# Editing a nanobody against mitochondrial GTP:AMP phosphotransferase

The target was mitochondrial GTP:AMP phosphotransferase from the fungal group Leotiomyceta, an enzyme of the adenylate kinase family.

Target sequence: MIIVGAPGVGKGTHTERLLNRYPQLSSVSSGDLLRENVRKKTRIGKEAEALMNRGELVPDNVILRLIRNALHPDTSFILDGFPRNAQQAAQLDKLIPINLAIHVHTPFEIIMDRITNRWVHPPSGRTYNTTFNPPKVEGKDDATGEKLVQRDDDKPEVWKARLSQFEESAKPLLQHYEKMGVLWRVEGNSSDEISPKIFEEFDKKFGK

Starting nanobody: EVQLVESGGGLVQAGGSLRLSCVASGIDISYDDLAWYRQPPGNERDWVATILGSKGYYADSVKGRFTVSRDNAKNTLYLQMNSLEPEDTATYYCWDQINDIWGQGTLVTVSS

This is the structural model for those sequences.
């Protein structure tokens, strides 16, 4: 399965909650697979390393070979980092078709309120707002207890452009999975509102 | 289509310097929350630095030696690494924290 959503909707939070709730799930990152194969000097890793040493991008077919070798048909996983567009999705379907694509949506005005005068945990990128998404302990990151820093130089027009760009670029990917009958949309104003809906749909699809 | 590509790694003597670059393709990373992570051989990824706007934040182990910066016109994130130590040997990754996109990594080896 995959999760798709604009910056600020909490994709990482939902991935973590799914992995904690369903022990049979694992997270699979295409970037981690690439890096591990380069480190271990596998045939695929050596091929990729040569491209990267020339400053070239690693082609999709190399990434697909890494994914094919890492995944068994009998395993349950959340794939991260690939696909990012409709062409990659079509190529992935030939190897291991995605059976659930979750489109997480939070209304634009809610996202904008969250980023105004936001507090950030620099190592993780976790973001808090004192009125709509406050930390449990003032000035502290919920997961680590480490100090938060304020970013007060965010501009609404930059974020509006960023969100619009995401929606335009994601549209063909979402349409691909909609045509395949595996797209499920969820809307909510917070991760706490969205997570129960995700769990209910996951149980419906896979809890037979 | 969308990728972050690190470069500038290599072999360097202890006490030396390197400058890493992370160039974005197919996405605009201007003004994004951007980070550097590293993975020493056989170990978990460690946070190195984050840049928020123009202000850098650093892990204690690199503070005062490393400087994170960006050039929004070139769509590029930089890491200037000075006074390198053998403990800095790792594969270095850039991360766009807003779009949740990781680079493919560049190897830095610091010999004593």
């Amino acid at each position: 399965m995959i999760i798709v959503g604009a910056p600020g909707v909490g994709k990482g939070t939902h991935t973590e909650r799914l992995l904690n709730r369903y022990p049979q799930l694992s997270s699979v990152s295409s970037g981690d697979l690439l890096r591990e194969n380069v480190r271990k000097k596998t045939r695929i890793g050596k091929e990729a390393e040569a491209l990267m040493n020339r400053g070239e991008l690693v082609p999709d077919n190399v990434i697909l070979r890494l994914i094919r070798n890492a995944l068994h048909p009998d395993t349950s996983f959340i794939l991260d980092g690939f696909p990012r567009n409709a062409q990659q999705a079509a190529q992935l379907d030939k190897l291991i078709p995605i059976n659930l694509a979750i489109h997480v949506h939070t209304p634009f005005e809610i996202i904008m309120d969250r980023i105004t005068n936001r507090w950030v945990h620099p190592p993780s990128g976790r973001t808090y707002n004192t009125t709509f998404n406050p930390p449990k302990v003032e000035g502290k990151d919920d997961a680590t207890g480490e100090k938060l820093v304020q970013r007060d130089d965010d501009k609404p027009e930059v974020w509006k452009a960023r969100l619009s760009q995401f929606e335009e670029s994601a549209k063909p990917l979402l349409q691909h999975y909609e045509k395949m009958g595996v797209l499920w949309r969820v809307e909510g104003n917070s991760s706490d509102e969205i997570s129960p809906k995700i769990f209910e749909e996951f149980d419906k699809k896979f809890g037979k | 289509e969308v990728q972050l590509v690190e470069s500038g790694g290599g072999l360097v003597q202890a006490g030396g310097s390197l400058r890493l670059s992370c160039v974005a393709s197919g996405i605009d990373i201007s003004y994004d929350d951007l980070a550097w992570y590293r993975q020493p051989p056989g170990n978990e990824r460690d946070w190195v630095a984050t840049i928020l706007g123009s202000k850098g934040y650093y892990a204690d182990s690199v503070k005062g030696r490393f400087t994170v910066s960006r050039d929004n016109a070139k769509n590029t994130l930089y890491l200037q690494m000075n006074s390198l130590e053998p403990e800095d040997t790792a594969t270095y990754y850039c991360w766009d924290q807003i779009n949740d996109i990781w680079g493919q990594g560049t190897l830095v080896t610091v010999s004593s």

The site spanned a loop around target Pro122, several arginines including Arg118, Arg151 and Arg162, and a largely nonpolar patch around Met52 and Leu57. Numbering is sequential along each chain, with no antibody scheme, and all edits are to the binder. Every complex was modeled, so structures and binding outcomes are predictions rather than measurements.

## D33E, G53Y and I98L

In the starting binder, CDR1 Asp33 formed salt bridges with target Arg118 and Arg151, CDR2 Gly53 grazed Arg151 and Asp153, and CDR3 Ile98 packed against Pro7, Trp159 and Arg162.

Computed binding went down sharply, and the starting design remained the running best. No reliable pose emerged. Glutamate's extra length or tyrosine's bulk may have crowded the interface.

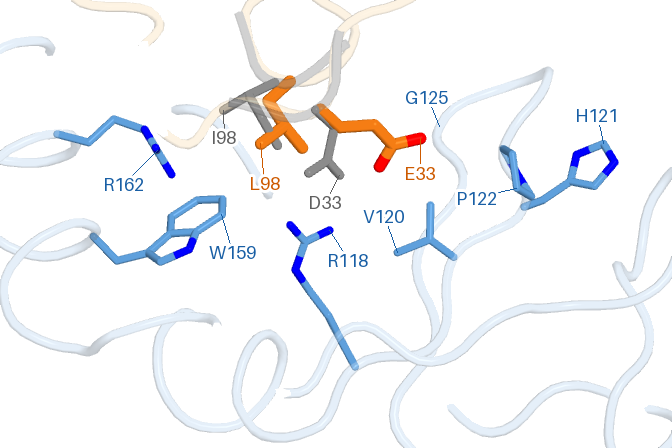
I98L and D33E overlaid on the earlier pose near target Arg118, Trp159 and Arg162, with old side chains gray, new ones orange and target residues blue. Only one of the repeated predictions is pictured each time, with dashes for its possible hydrogen bonds; the text goes by what most predictions agree on, which may be fewer bonds.

## D32N, D33R and Y57F

Binder Asp32 paired with target Arg162, and Asp33 with Arg118 and Arg151. In CDR2, Tyr57 lay against target Pro122 and Val149.

This variant was predicted to weaken binding greatly and was dropped. Its placement was uncertain, but removing both acids and adding a positive charge beside target arginines probably hurt.

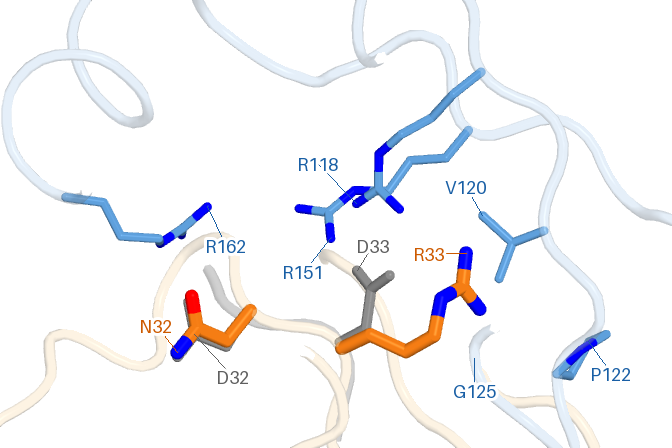
D33R and D32N overlaid on the earlier pose near target Arg118, Arg151 and Arg162.

## G26S, D32L and I98N

Binder Gly26, in CDR1, had no lasting contact. Asp32 paired with target Arg162, and Ile98 rested on Pro7, Trp159 and Arg162.

Computed binding went up, making this the running best. The pose shifted: Ser26 packed on target Arg84 with a backbone hydrogen bond, Leu32 made a backbone hydrogen bond with Arg151, and Asn98 only brushed Arg118. Binder Asp33 lost its Arg118 bridge. The gain may reflect the repositioning as a whole.

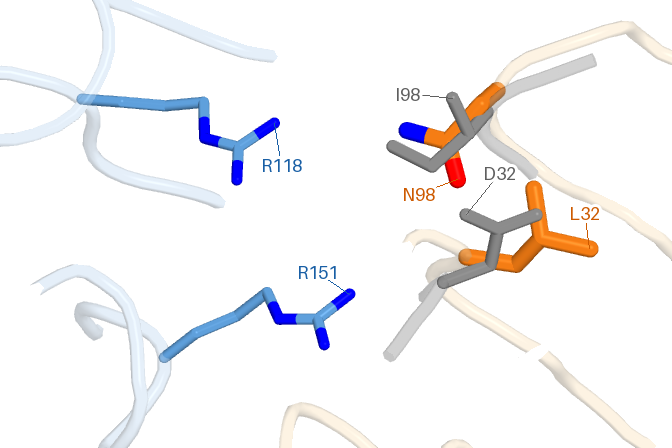
I98N and D32L near target Arg118 and Arg151, with the old binder overlaid on the new pose.

## I27N and I101E

Binder Ile27, in CDR1, made no persistent contact, while CDR3 Ile101 lightly touched target Arg35.

The pair was predicted to strengthen binding and was carried forward. Glu101 formed a salt bridge with Arg35, though close to the target's negative Asp32, and Asn27 grazed Arg84. Binder Ser30 gained a hydrogen bond to Arg162 and Asp33 recovered Arg118, while Ser26 and Gln97 each lost a hydrogen bond. Better engagement of the arginines may have outweighed those losses.

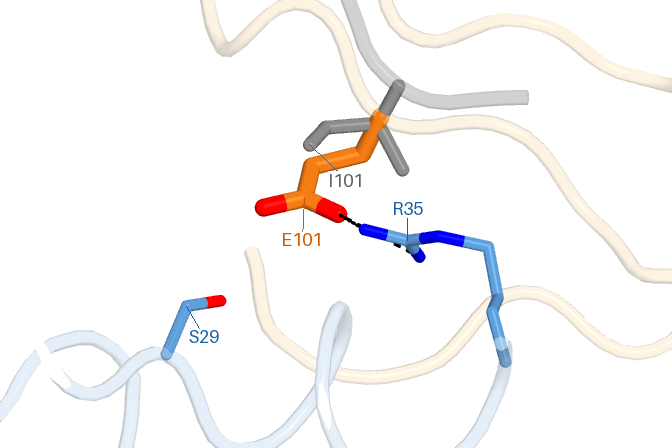
I101E beside target Ser29 and Arg35.

## D33I, L52F and G53P

Binder Asp33 bridged target Arg118 and Arg151. In CDR2, Leu52 packed against Val120, Pro122 and Arg151, and Gly53 skimmed Arg151 through Asp153.

Computed binding fell steeply, so the running best stood. The binder adopted another pose, with the new residues around target Leu34, Arg35 and Met52. Losing the acid while enlarging and stiffening CDR2 probably undermined the earlier fit.

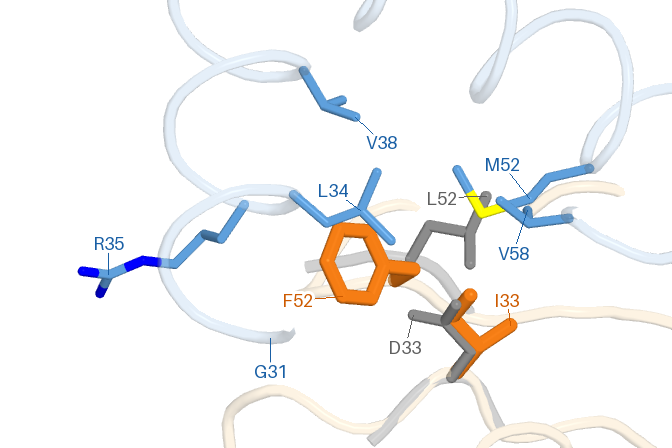
L52F and D33I near target Leu34, Arg35 and Met52, with the old binder overlaid on the new pose.

## D28I, D33Y and G53Y

Binder Asp28, in CDR1, just reached target Gln165. Asp33 held its arginine bridges, and Gly53 sat lightly against Arg151 through Asp153.

These edits were predicted to weaken binding severely and were discarded, with no dependable pose. Every replacement of Asp33 had now accompanied a large loss, suggesting that a short acid suited this spot, although it was never changed alone.

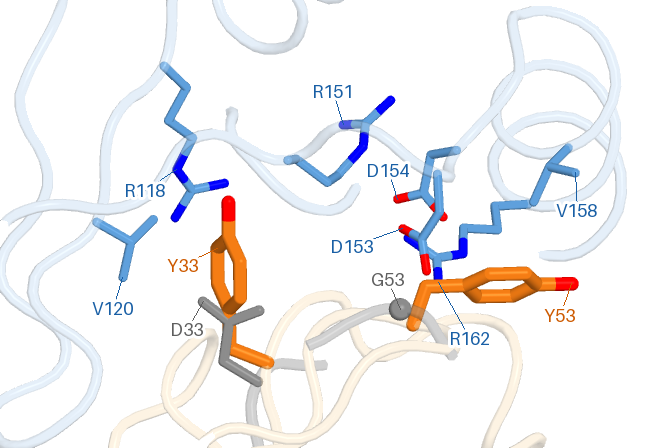
D33Y and G53Y near target Arg118, Arg151 and Asp153.

## Q97G and E101I

In the binder's CDR3, Gln97 packed on target Gly125 and hydrogen-bonded to its backbone. Glu101 paired with Arg35 while lying near target Asp32.

Computed binding rose, and this variant became the running best. Gly97 made no stable contact, while the restored Ile101 packed on Arg35. Relief of repulsion from Asp32, or a more flexible CDR3, could explain the gain. Either way, the Arg35 salt bridge was dispensable.

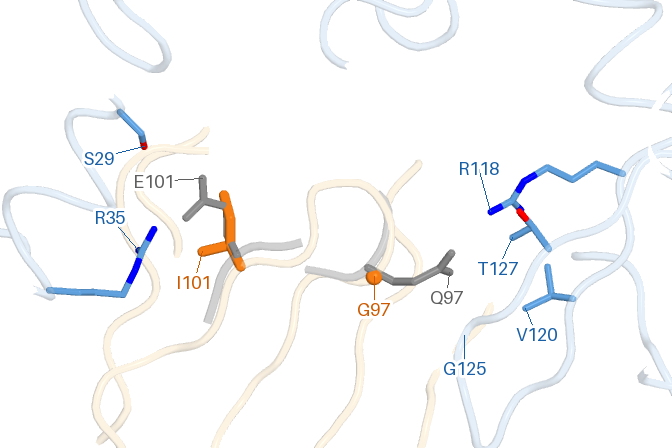
Q97G and E101I near target Arg35, Gly125 and Thr127.

## T50F and W95Q

Binder Thr50, in CDR2, packed on target Pro122 and hydrogen-bonded to its backbone. CDR3 Trp95 covered Ser124 and Gly125.

A large drop in computed binding left the running best unchanged. Phe50 still touched Pro122 but could not make the hydrogen bond, Gln95 lost steady contact, and binder Leu52 came off Pro122. The grip on this loop likely suffered from both sides.

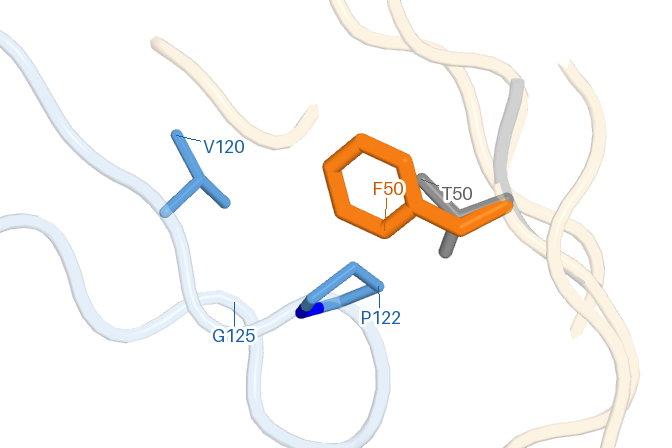
T50F beside target Val120, Pro122 and Gly125.

## S54D and Y57W

In the binder's CDR2, Ser54 hydrogen-bonded to target Asp152 through both backbone and side chain. Tyr57 packed against Pro122 and Val149.

The variant was predicted to weaken binding substantially and was set aside. It had no trustworthy pose. Asp54 would have faced another acid, and tryptophan may have been too large.

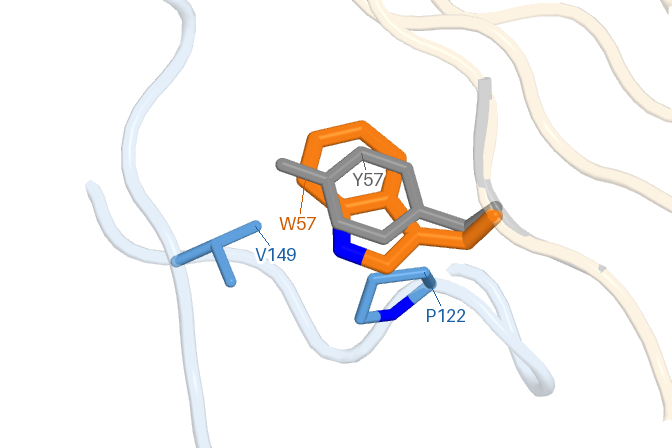
Y57W overlaid on the earlier pose beside target Pro122 and Val149.

## T50L and Y57W

Binder Thr50 and Tyr57 both rested on target Pro122, with Thr50 also bonding to its backbone and Tyr57 reaching Val149.

Computed binding went far down, and neither edit was kept. Leu50 and Trp57 made no lasting contacts, and binder Leu52 lost Val120. The larger side chains apparently kept CDR2 from seating on the loop.

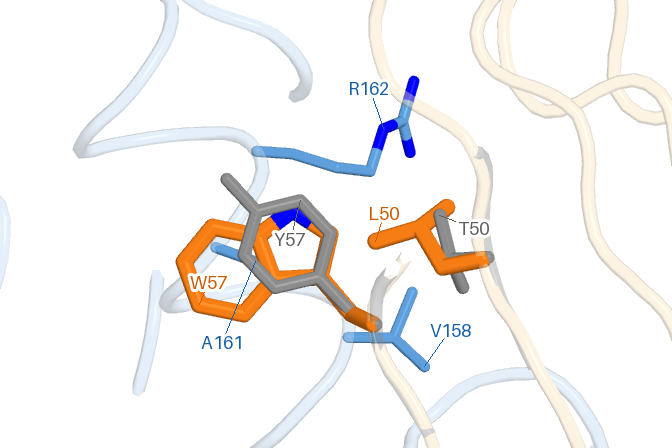
Y57W and T50L with target Val158, Ala161 and Arg162, the old binder overlaid on the new pose.

## Y31R and I101Q

Binder Tyr31, in CDR1, packed against target Pro7, Trp159 and Arg162, with a backbone hydrogen bond to Arg151. Ile101 lay on Arg35.

The edits were predicted to weaken binding and were not retained. Arg31 kept those contacts except Trp159, Gln101 only grazed Arg35, and binder Ser30 lost a hydrogen bond to Arg162. Reduced packing at either position may have contributed.

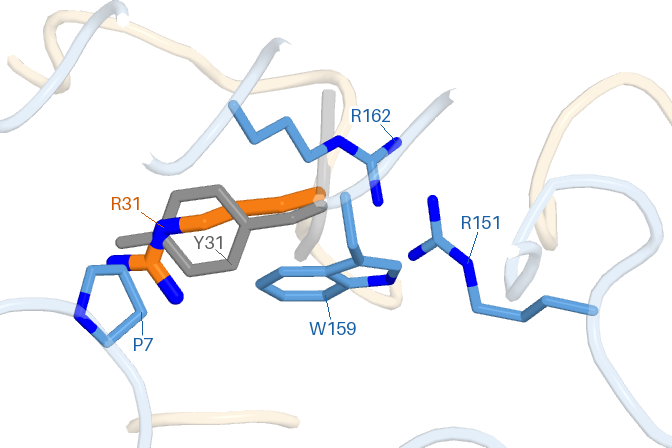
Y31R among target Pro7, Arg151, Trp159 and Arg162.

## L32Y, Y57D and I101F

Binder Leu32 made a backbone hydrogen bond with target Arg151, Tyr57 contacted Pro122 and Val149, and Ile101 packed on Arg35.

Computed binding dropped heavily, and the running best held. Tyr32 preserved the backbone bond, and Phe101 touched target Gly31 and Arg35. However, Asp57 no longer reached Val149, and binder Asp33 lost Arg118. A small acid was probably a poor substitute for a ring on that nonpolar surface.

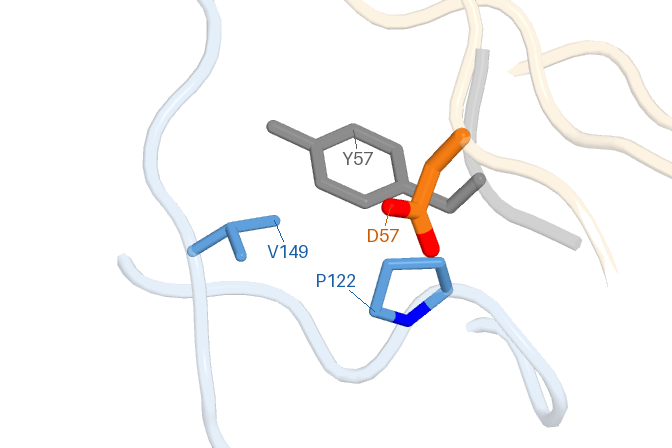
Y57D beside target Pro122 and Val149.

## S30F and T50N

Binder Ser30, in CDR1, made backbone hydrogen bonds with target Arg151 and Arg162, plus a side-chain bond to Arg162. Thr50 packed on and bonded to Pro122.

This pair was predicted to weaken binding greatly and was dropped. Phe30 traded the Arg162 bonds for packing on Asp153, Val158, Trp159 and Arg162, while Asn50 reproduced threonine's contacts. The lost bonds or added bulk at position 30 offered a plausible cause, but Asn50 could not be excluded.

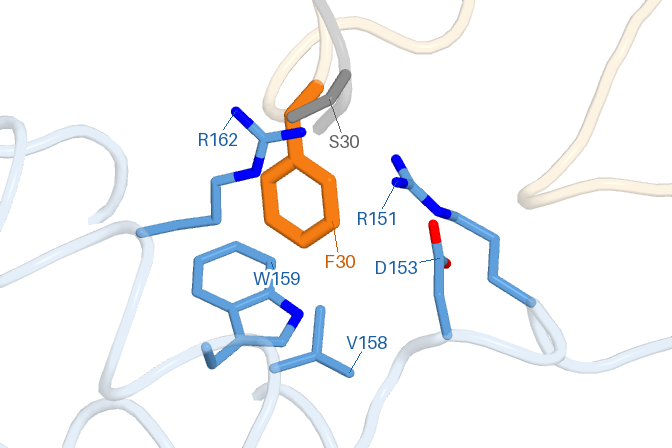
S30F among target Arg151, Asp153, Val158, Trp159 and Arg162.

## N27I, Y31G and L32D

Binder Asn27 had no steady partner. Tyr31 nestled against target Pro7, Trp159 and Arg162, and both it and Leu32 made backbone bonds with Arg151.

Computed binding declined steeply, no pose was convincing, and the running best stayed. Ile27 and Asp32 had both been present at the start, which cast suspicion on losing the Tyr31 ring, though their effects could have changed with the pose.

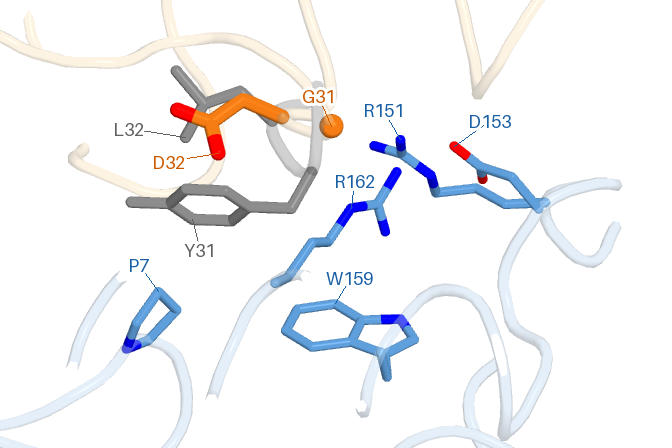
Y31G and L32D overlaid on the earlier pose near target Pro7, Arg151, Trp159 and Arg162.

## Y31Q and I101W

Binder Tyr31 bonded to target Arg151 and packed on Pro7, Trp159 and Arg162, while Ile101 rested on Arg35.

Computed binding went down, so the variant was not kept. Trp101 still packed on Arg35, but Gln31 missed Trp159, as Arg31 had, and binder Asp33 lost Arg118. Flexible polar side chains seemed unable to replace the ring, although both variants also changed position 101.

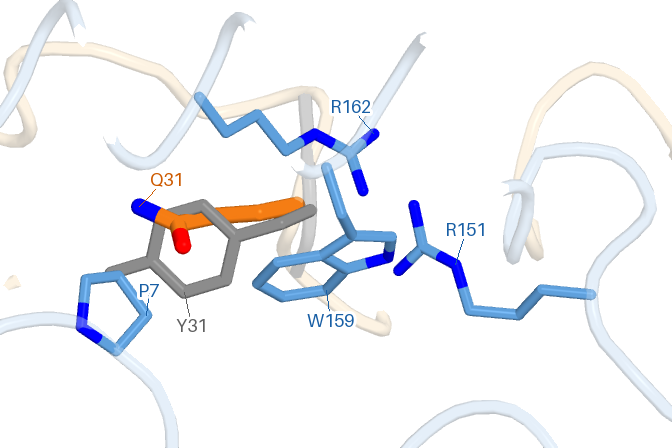
Y31Q among target Pro7, Arg151, Trp159 and Arg162.

## Y31D, L32D and N98D

Binder Tyr31 packed on target Pro7, Trp159 and Arg162, and it and Leu32 bonded to Arg151 through their backbones. Asn98 brushed Arg118.

These edits were predicted to weaken binding severely and were discarded. The pose was unresolved. Despite the nearby arginines, clustered acids may have repelled each other and target Asp153 while giving up aromatic packing.

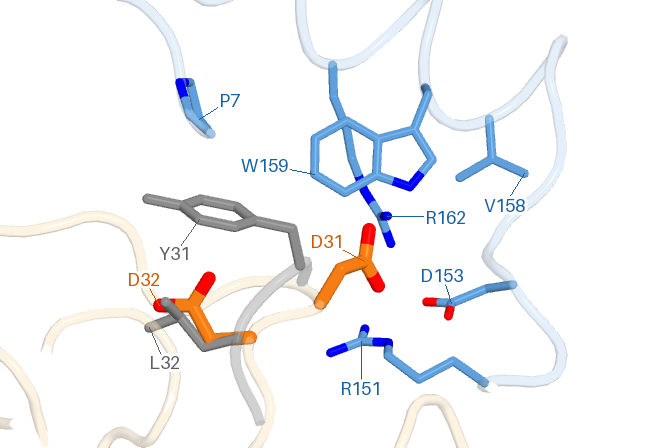
Y31D and L32D overlaid on the earlier pose near target Arg151, Asp153, Trp159 and Arg162.

## The best design and what the target favors

The best design was the Q97G and E101I variant, differing from the start by G26S, I27N, D32L, Q97G and I98N. Its modeled interface was confident, and its predicted binding was far stronger than the starting design's.

Final sequence: EVQLVESGGGLVQAGGSLRLSCVASSNDISYLDLAWYRQPPGNERDWVATILGSKGYYADSVKGRFTVSRDNAKNTLYLQMNSLEPEDTATYYCWDGNNDIWGQGTLVTVSS

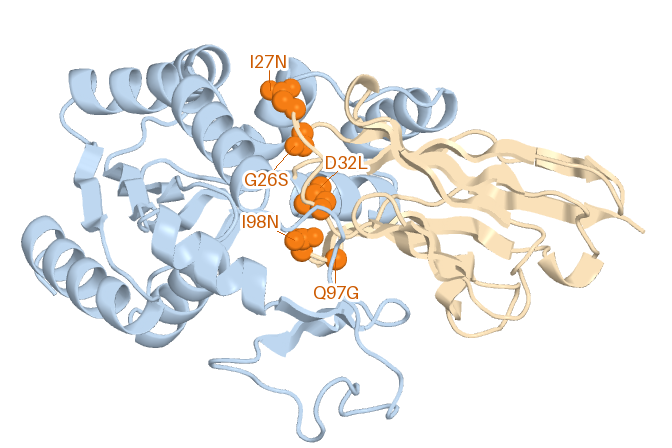
The final complex, with the target pale blue, the binder pale orange and side chains that differ from the start as orange spheres.

Because edits always came in groups, preferences at single positions remain inferences. In the binder's CDR1, the predictions favored a small hydrogen-bonding Ser30 at target Arg162, an aromatic Tyr31 against Pro7 and Trp159, and a short acidic Asp33 between Arg118 and Arg151. Leucine at 32 was compatible with the backbone bond to Arg151.

Around the target's Pro122 loop, they favored a compact, polar Thr50, nonpolar Leu52 and aromatic Tyr57 and Trp95, with Gly53 left small and a neutral Ser54 facing Asp152. Binder Ile101 packed on Arg35 without needing a charge. Framework residues, never edited, completed the interface: Tyr37 and Trp47 met the Pro122 loop, while Gln3, Val5, Val23 and Ser25 gathered around target Leu57.

The predictions argued against replacing binder Asp33 or Tyr31, adding bulk at 30 or within CDR2, and introducing acids at 31, 32, 54 or 57 merely because the site was rich in arginine.